Biochemist: Two chains are in play, and the first is the target, the bacterial enzyme dTDP-4-dehydrorhamnose 3,5-epimerase.
Target sequence: MQVEDLDGVLLFTPKVFGDERGFFYESWNQQKFLELLQIHGQKVTEFVQDNHSRSCCGVLRGLHYQLPPHAQGKLVRCVVGEILDVAVDIRCNSHTFGKSQTVVLSSQNHKQLWVPPGFAHGFLTLSENAEVLYKTTDFWSRDS
The second is a 91-residue minibinder, which serves as the first template.
Starting binder sequence: MDTLRLELSANGNEASLDLNAEQVEKLKILLEEDEPFFDFDDDDEDDEEFSEIAFAIKAMLMQMRPQRPSDSDYFGVDPKTFLEIIKKIIR

Co-folded model of the target and the binder:
Amino acid sequence: MQVEDLDGVLLFTPKVFGDERGFFYESWNQQKFLELLQIHGQKVTEFVQDNHSRSCCGVLRGLHYQLPPHAQGKLVRCVVGEILDVAVDIRCNSHTFGKSQTVVLSSQNHKQLWVPPGFAHGFLTLSENAEVLYKTTDFWSRDS
Amino acid sequence: MDTLRLELSANGNEASLDLNAEQVEKLKILLEEDEPFFDFDDDDEDDEEFSEIAFAIKAMLMQMRPQRPSDSDYFGVDPKTFLEIIKKIIR
């Protein structure tokens, strides 16, 4: 597992095993993930929800965010097609407030993006269709 | 890319905007200006639709703002930041 720290957004590149007939890799391991978060100075938390979406080319889902105390961390992967994934720092006291990170996630590169709490998230579908799976650290809630 | 659908949600608010191919091209032109929301004075019909796209995006962003300024994190994504992101991802 390779990890790039992009101003608090973490880009994971798993080690993929396989050949022309197929592949295998560990797409999720809680213990390894939590250790990687700690190494990169992130607060440790647990995922509580998995989501699956399909979007066609030209659909931008986002930006999505929730303010504290309901701020969500998200781990995002693209299992069919290709997306441009976007995270924006909206932490009010951050020296990188307002800066964005964009990364291509695809079924071919197997990359995963960790979008910590305090970032807004969205993605643009680049392929004809894309299917995105993402885990969240809190349930979606209405601010009431 | 031919069409664009923007889907925003924050702080319990949701908004969406669908743009056809012609509107996407006009949005790209709008995004090349330094201050797109302030400089849409003009003399032709394309500028009226151009003004409507800019206004619609502003209206979406206003819907996303926190309802109470006293909340600990009452900064949303401001219009300039949102436009920079859109410019970055639709090019």
Which part of the target matters here?

Structural biologist: A patch of strands and the loops beside them. Target Gly58 to Arg61, Leu84, Val86, Val88 and Gly98 to Thr102 lie in or near strands. Gly62 to Pro68, Ile90 to Cys92, Pro117 and Gly118 lie in loops. Much of this surface is nonpolar, with Arg61 and His64 among the polar exceptions. Everything below, poses and changes in binding alike, is computed; nothing has been measured.

Biochemist: The first step makes two neighbouring swaps in the binder's strand 1, L8I and S9G. One reshapes an aliphatic side chain, the other removes a small polar one. How do they fare?

Structural biologist: The pair is level with the template by the score, so the template stays as it is. Neither version has a pose reliable enough to read contacts from. Leucine and isoleucine are similar in size and equally nonpolar, which may be part of why so little changes.

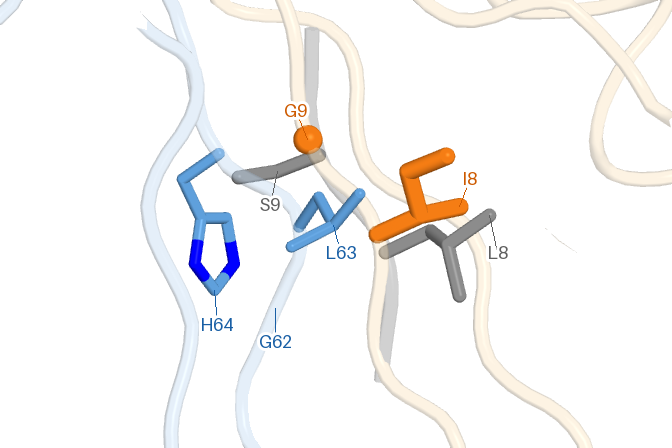
Close-up of L8I and S9G, with the old side chains in gray, the new ones in orange and target residues Gly62, Leu63 and His64 in blue. Throughout, dashed lines are the polar contacts of just the one model drawn; only those that persist from model to model count as bonds in the text.

Biochemist: The next step combines L4E in strand 1 with T81I and I89T in helix 3. Position 4 gains a negative charge, 81 becomes aliphatic, and 89 becomes smaller and more polar. What is the result?

Structural biologist: The trio is inferior by the score and is dropped. No trustworthy contacts exist before or after. A plausible reading is that losing nonpolar surface at 4 and 89 hurts, but the three swaps arrive together and none can be blamed alone.

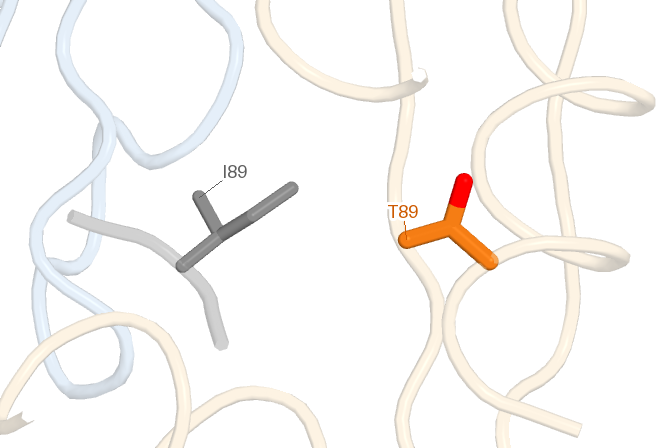
Close-up of I89T, with the old binder laid onto the new pose and no target residue close enough to be drawn.

Biochemist: Now L6R in strand 1 comes with M64I in helix 2. The first trades an aliphatic side chain for a long, positively charged one; the second keeps a nonpolar side chain but branches it. Does the template change?

Structural biologist: No, the pair is inferior by the score. The poses are again too uncertain to show what either residue touches. Arginine's charge may suit position 6 poorly, though M64I could also contribute.

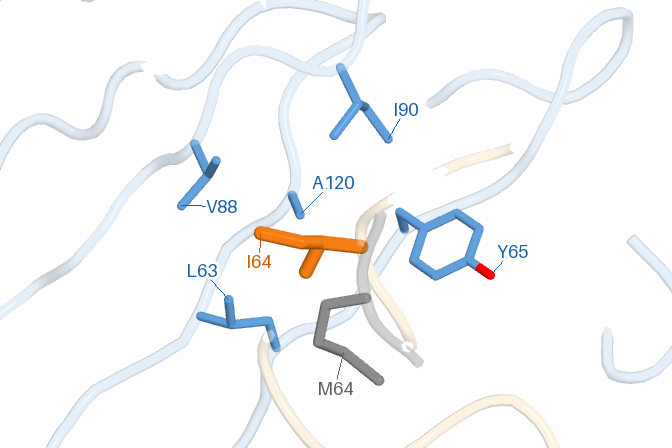
Close-up of M64I, with the old binder laid onto the new pose and target residues Leu63, Tyr65, Val88, Ile90 and Ala120 drawn.

Biochemist: The following step is a single swap, L8E, in strand 1. A nonpolar side chain becomes an acidic one. What does the score say?

Structural biologist: L8E is inferior, and Leu8 stays. With no other swap present, the loss belongs to this one. There is still no dependable pose, but a charge replacing a nonpolar side chain is a likely cause.

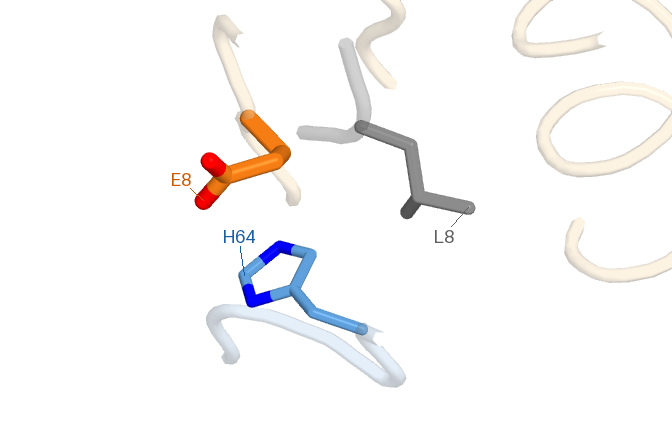
Close-up of L8E, with the old binder laid onto the new pose and target residue His64 drawn.

Biochemist: Another single swap follows, T81M in helix 3. A small, partly polar side chain gives way to a longer, nonpolar one. How does it compare?

Structural biologist: T81M is superior by the score and enters the template. Before it, Thr81 has no contact that can be read with confidence. Afterwards the binder settles into a readable pose, with Met81 against target Val88, Phe97 and Gly98. Its longer nonpolar side chain probably suits that surface better than threonine's.

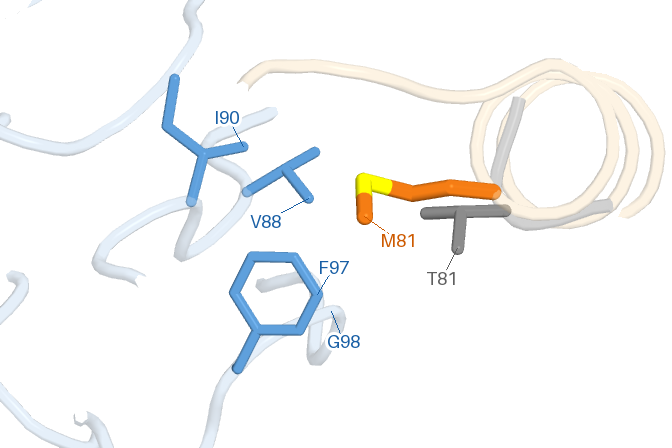
Close-up of T81M, with target residues Val88, Ile90, Phe97 and Gly98 drawn.

Biochemist: On the template with Met81, a step makes L4M in strand 1, S72L in a loop and I85E in helix 3. What do those residues do beforehand, and how does the trio fare?

Structural biologist: The trio is far inferior by the score, and the template is kept. In the template, Ile85 rests against target Val88, Leu4 only grazes Gly58 and Leu124, and Ser72 has no lasting contact. With the swaps, the pose is no longer dependable. Putting glutamate's charge beside Val88 is the likeliest problem, but the step does not isolate it.

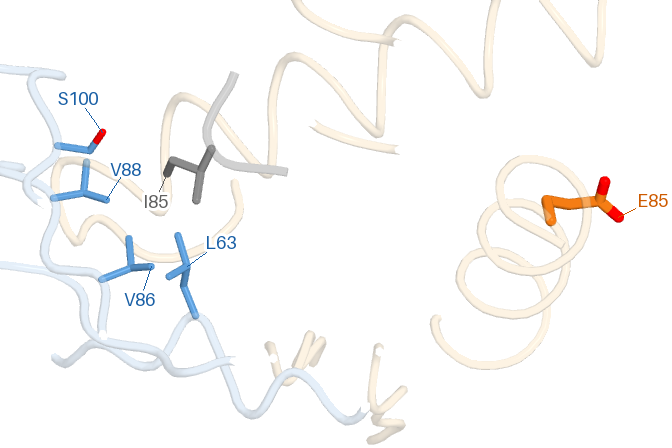
Close-up of I85E, with the variant laid onto the earlier design's pose and target residues Leu63, Val86, Val88 and Ser100 drawn.

Biochemist: Next is I89L alone, in helix 3, a change of shape between two aliphatic side chains. Does shape matter here?

Structural biologist: Hardly: I89L ties with the template by the score, and Ile89 stays. Isoleucine sits against target Leu60, Leu84 and Leu124. Leucine keeps the first two and exchanges Leu124 for Val86, while nearby Ile85 also reaches Val86. Both side chains are nonpolar and alike in size, which probably explains the tie.

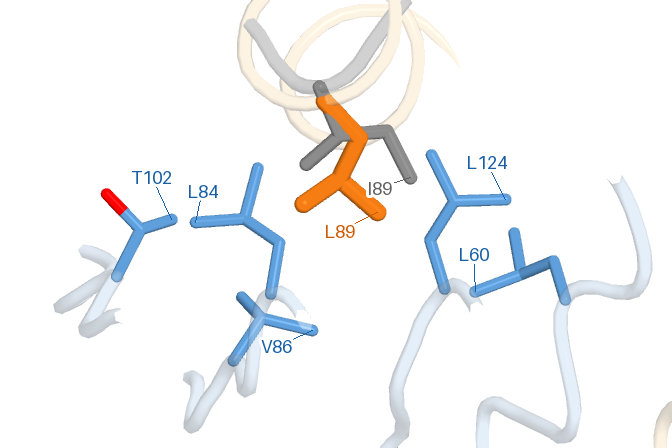
Close-up of I89L, with target residues Leu60, Leu84, Val86, Thr102 and Leu124 drawn.

Biochemist: S9G now comes by itself, in strand 1. What does losing the serine side chain do?

Structural biologist: By the score it makes no real difference, so Ser9 remains. Serine pairs backbone to backbone with target Leu63 and also hydrogen-bonds to His64. Glycine gives up the His64 bond but pairs through its backbone with both Leu63 and Tyr65. The gain may offset the loss, since backbone pairing needs no side chain.

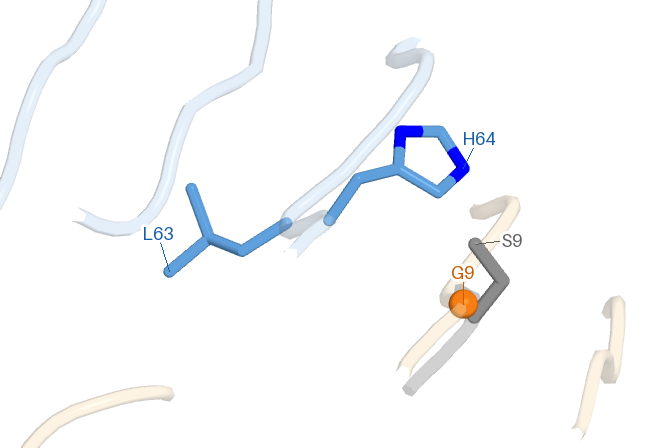
Close-up of S9G, with target residues Leu63 and His64 drawn.

Biochemist: The next step joins E7L and A10G in strand 1 with I89L in helix 3. Glu7 loses its charge and Ala10 its methyl group. Where does that leave the design?

Structural biologist: Level with the template by the score, so none of the three is carried forward. Glu7 forms a salt bridge with target Arg61 and pairs through its backbone with Leu60 and Gly62. Leu7 loses the salt bridge, keeps the pairing and adds contact with Val59. Gly10 loses Ala10's contact with Tyr65. Nonpolar contact at 7 may make up for the missing charge pair, but with three swaps the balance cannot be assigned.

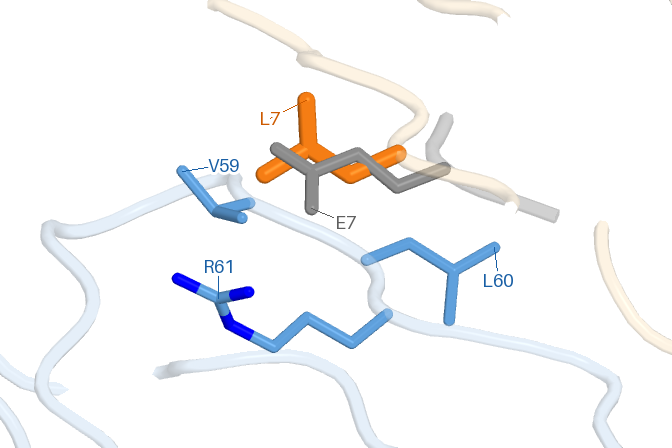
Close-up of E7L, with target residues Val59, Leu60 and Arg61 drawn.

Biochemist: Now L4E and L8M in strand 1 are combined with F82L in helix 3. One adds charge, and two exchange one nonpolar side chain for another. What happens?

Structural biologist: The combination is far inferior by the score and is rejected. In the template, Leu8 touches target Gly62, Phe82 lies against Leu63, and Leu4 brushes Gly58 and Leu124. None of these contacts can be read reliably afterwards. The charge at 4 and the loss of the aromatic ring at 82 are both candidates, and the step cannot separate them.

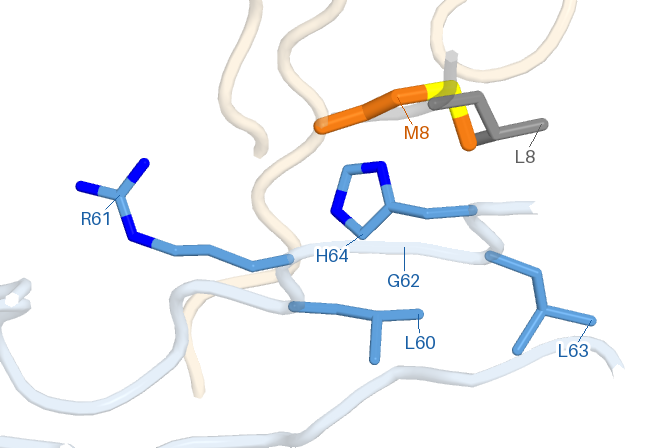
Close-up of L8M, with the variant laid onto the earlier design's pose and target residues Leu60, Arg61, Gly62, Leu63 and His64 drawn.

Biochemist: A step at the binder's beginning makes M1V in the leading loop, with L4Q and L6W in strand 1. Is the template replaced?

Structural biologist: No, this trio is far inferior by the score. Met1 packs against target Gly58 and Leu124, and Leu6 against Leu60; with the swaps, the pose becomes unreliable. Tryptophan may be too bulky for Leu6's place, but the smaller Val1 and the polar Gln4 are also possible causes.

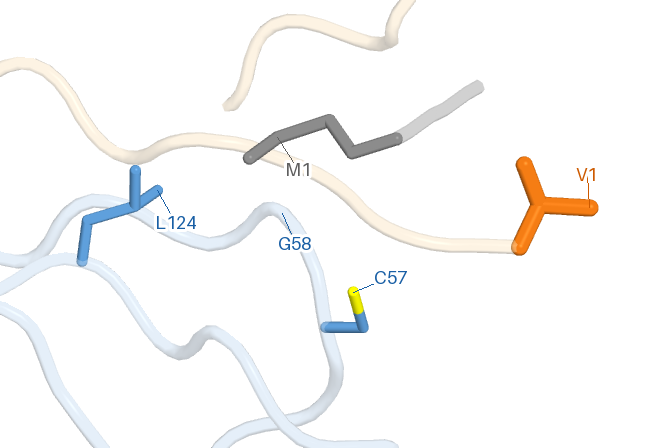
Close-up of M1V, with the variant laid onto the earlier design's pose and target residues Cys57, Gly58 and Leu124 drawn.

Biochemist: Three loop swaps come next: M1P, P36A and F75A. The last removes a whole aromatic ring. What does the score show?

Structural biologist: The trio is superior, and all three swaps join the template. Pro1 keeps Met1's contacts with target Gly58 and Leu124, and position 36 has no steady contact either way. Phe75 packs on Leu67 and Cys92; Ala75 instead pairs through its backbone with Ile90 and touches Phe97. Nearby, Asp73 gains backbone pairing with Cys92, and Tyr74 gains contact with Leu67 and Pro68. The smaller side chain at 75 may let the loop sit closer, though the credit belongs to the trio.

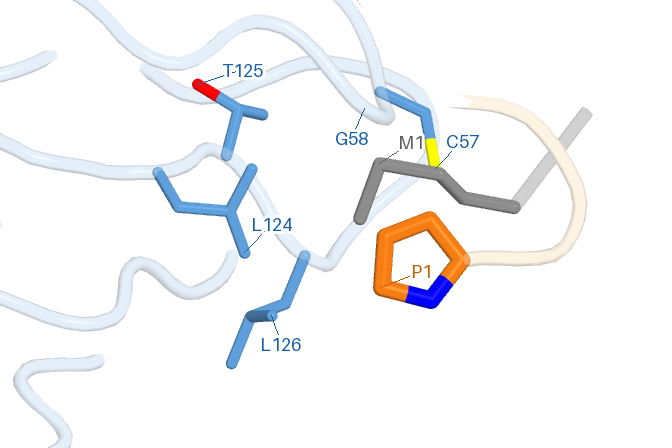
Close-up of M1P, with target residues Cys57, Gly58, Leu124, Thr125 and Leu126 drawn.

Biochemist: On that template, L17M in strand 2 is paired with D73E in a loop. Both are modest changes, the second keeping its negative charge. Do they register?

Structural biologist: Yes, the pair is superior by the score, and both swaps are kept. Yet position 17 has no steady target contact before or after, and residue 73 pairs through its backbone with target Cys92 in both versions. The contacts do not explain the gain.

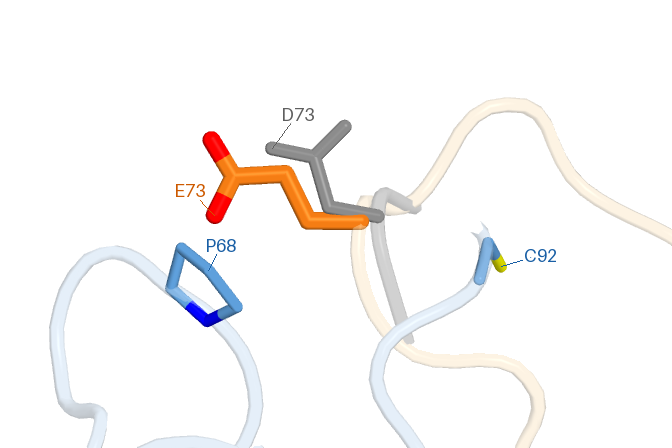
Close-up of D73E, with target residues Pro68 and Cys92 drawn.

Biochemist: S9G returns, this time with L30A in helix 1 and I85A in helix 3. What follows from trimming all three side chains?

Structural biologist: The trio is inferior by the score, so Ser9, Leu30 and Ile85 stay. Ile85 packs on target Val86 and Val88, while Ala85 only grazes that area. Gly9 pairs with Leu63 and Tyr65, where Ser9 pairs with Gly62 and Leu63. Leu30 has no steady contact to lose. The lost nonpolar bulk at 85 is a reasonable suspect, but not a proven one.

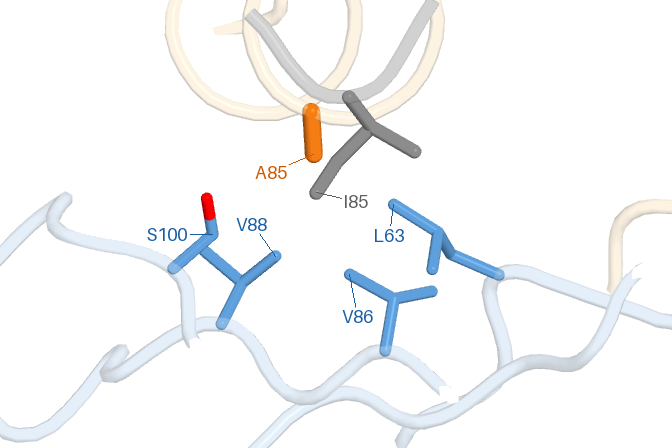
Close-up of I85A, with target residues Leu63, Val86, Val88 and Ser100 drawn.

Biochemist: The next step makes T3S in the leading loop, S9Y in strand 1 and E73K in the later loop. Position 9 gains a large aromatic ring, and 73 reverses its charge. How do they score?

Structural biologist: Together they are inferior, and the template holds. Tyr9 keeps Ser9's backbone pairing with target Gly62 and Leu63 and adds contact with His64. Lys73 keeps the pairing with Cys92, and residue 3 grazes Gly58 either way. Nothing in these contacts accounts for the loss.

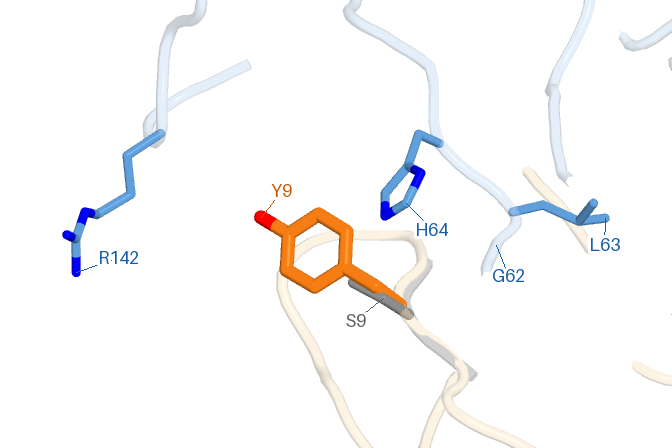
Close-up of S9Y, with target residues Gly62, Leu63, His64 and Arg142 drawn.

Biochemist: Then L6I and S9G in strand 1 come with N11D in the loop just after it. Asparagine becomes its charged counterpart. What is the outcome?

Structural biologist: The trio is superior by the score, and all three swaps are carried forward. Ile6 keeps Leu6's contact with target Leu60. Gly9 pairs with Leu63 and Tyr65 rather than Gly62 and Leu63. Asn11 hydrogen-bonds to Tyr65; Asp11 pairs with Tyr65 through its backbone, touches Gln66, and bonds through its side chain to Leu67's backbone. Glu7 loses its packing on Val59 and Arg61. The added polar contacts at 11 may help, but the swaps are not separated.

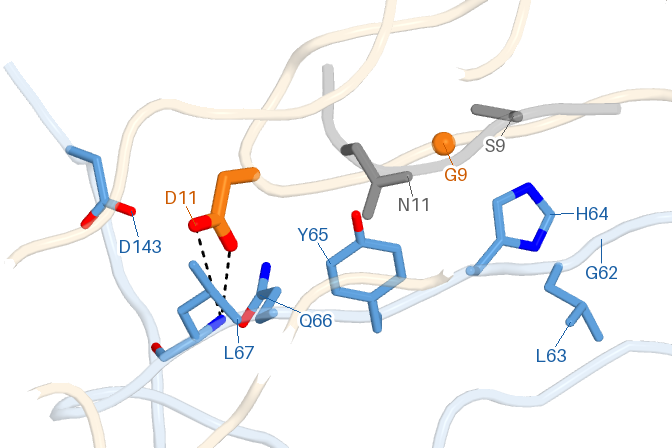
Close-up of S9G and N11D, with target residues Gly62, Leu63, His64, Tyr65, Gln66, Leu67 and Asp143 drawn.

Biochemist: Which design stands best overall, and what is in it?

Structural biologist: The last template does. It carries M1P, L6I, S9G, N11D, L17M, P36A, D73E, F75A and T81M, and is far superior to the starting design by the score, with a confident predicted interface.
Final binder sequence: PDTLRIELGADGNEASMDLNAEQVEKLKILLEEDEAFFDFDDDDEDDEEFSEIAFAIKAMLMQMRPQRPSDSEYAGVDPKMFLEIIKKIIR

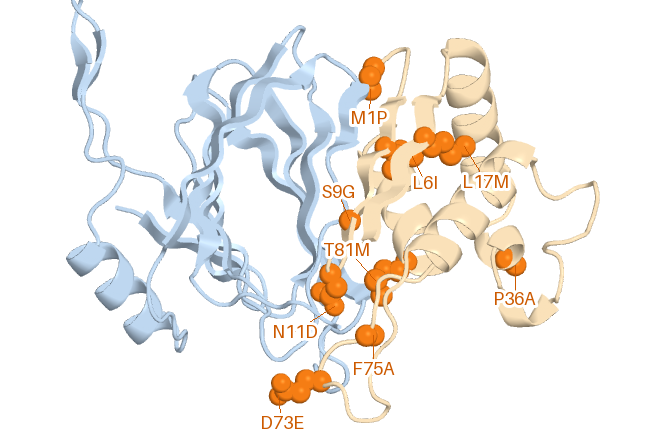
The whole final complex, with the target in pale blue, the binder in pale orange and the side chains that differ from the start as orange spheres.

Biochemist: So what does this target want from a binder?

Structural biologist: The predictions favor two elements working together. The first is strand 1, whose residues 5, 7 and 9 pair by backbone with target Gly58 to Tyr65. Between them, position 6 favors leucine or isoleucine against Leu60; arginine and tryptophan appear only in losing combinations. Position 8 favors an aliphatic side chain, and glutamate there is inferior on its own. Glycine is tolerated at 9. Glu7 forms a salt bridge with Arg61, though leucine was tolerated in a mixed step.

The second is helix 3, which needs nonpolar side chains facing the target. Met81 has the clearest support, since it wins alone, beside Val88, Ile90 and Phe97. Phe82 covers Leu60 and Leu63. Ile85 meets Val88 and Ser100, and both glutamate and alanine there belong to losing combinations. At 89, isoleucine and leucine serve equally well.

The loops complete the interface. Pro1 meets Gly58 and Leu124, Asp11 bonds around Tyr65 and Leu67, and residues 73 and 75 pair by backbone with Cys92 and Ile90. Tyr74 touches the most target residues, from Leu67 to Gly118, but is never varied, so its importance is inferred. A small residue at 75 and an acidic one at 11 are favored only as parts of winning combinations.

What to avoid, then, is charge on the nonpolar faces of strand 1 and helix 3, most clearly at position 8. Lost bulk at 85 is a likely hazard too, though that evidence comes from a mixed step.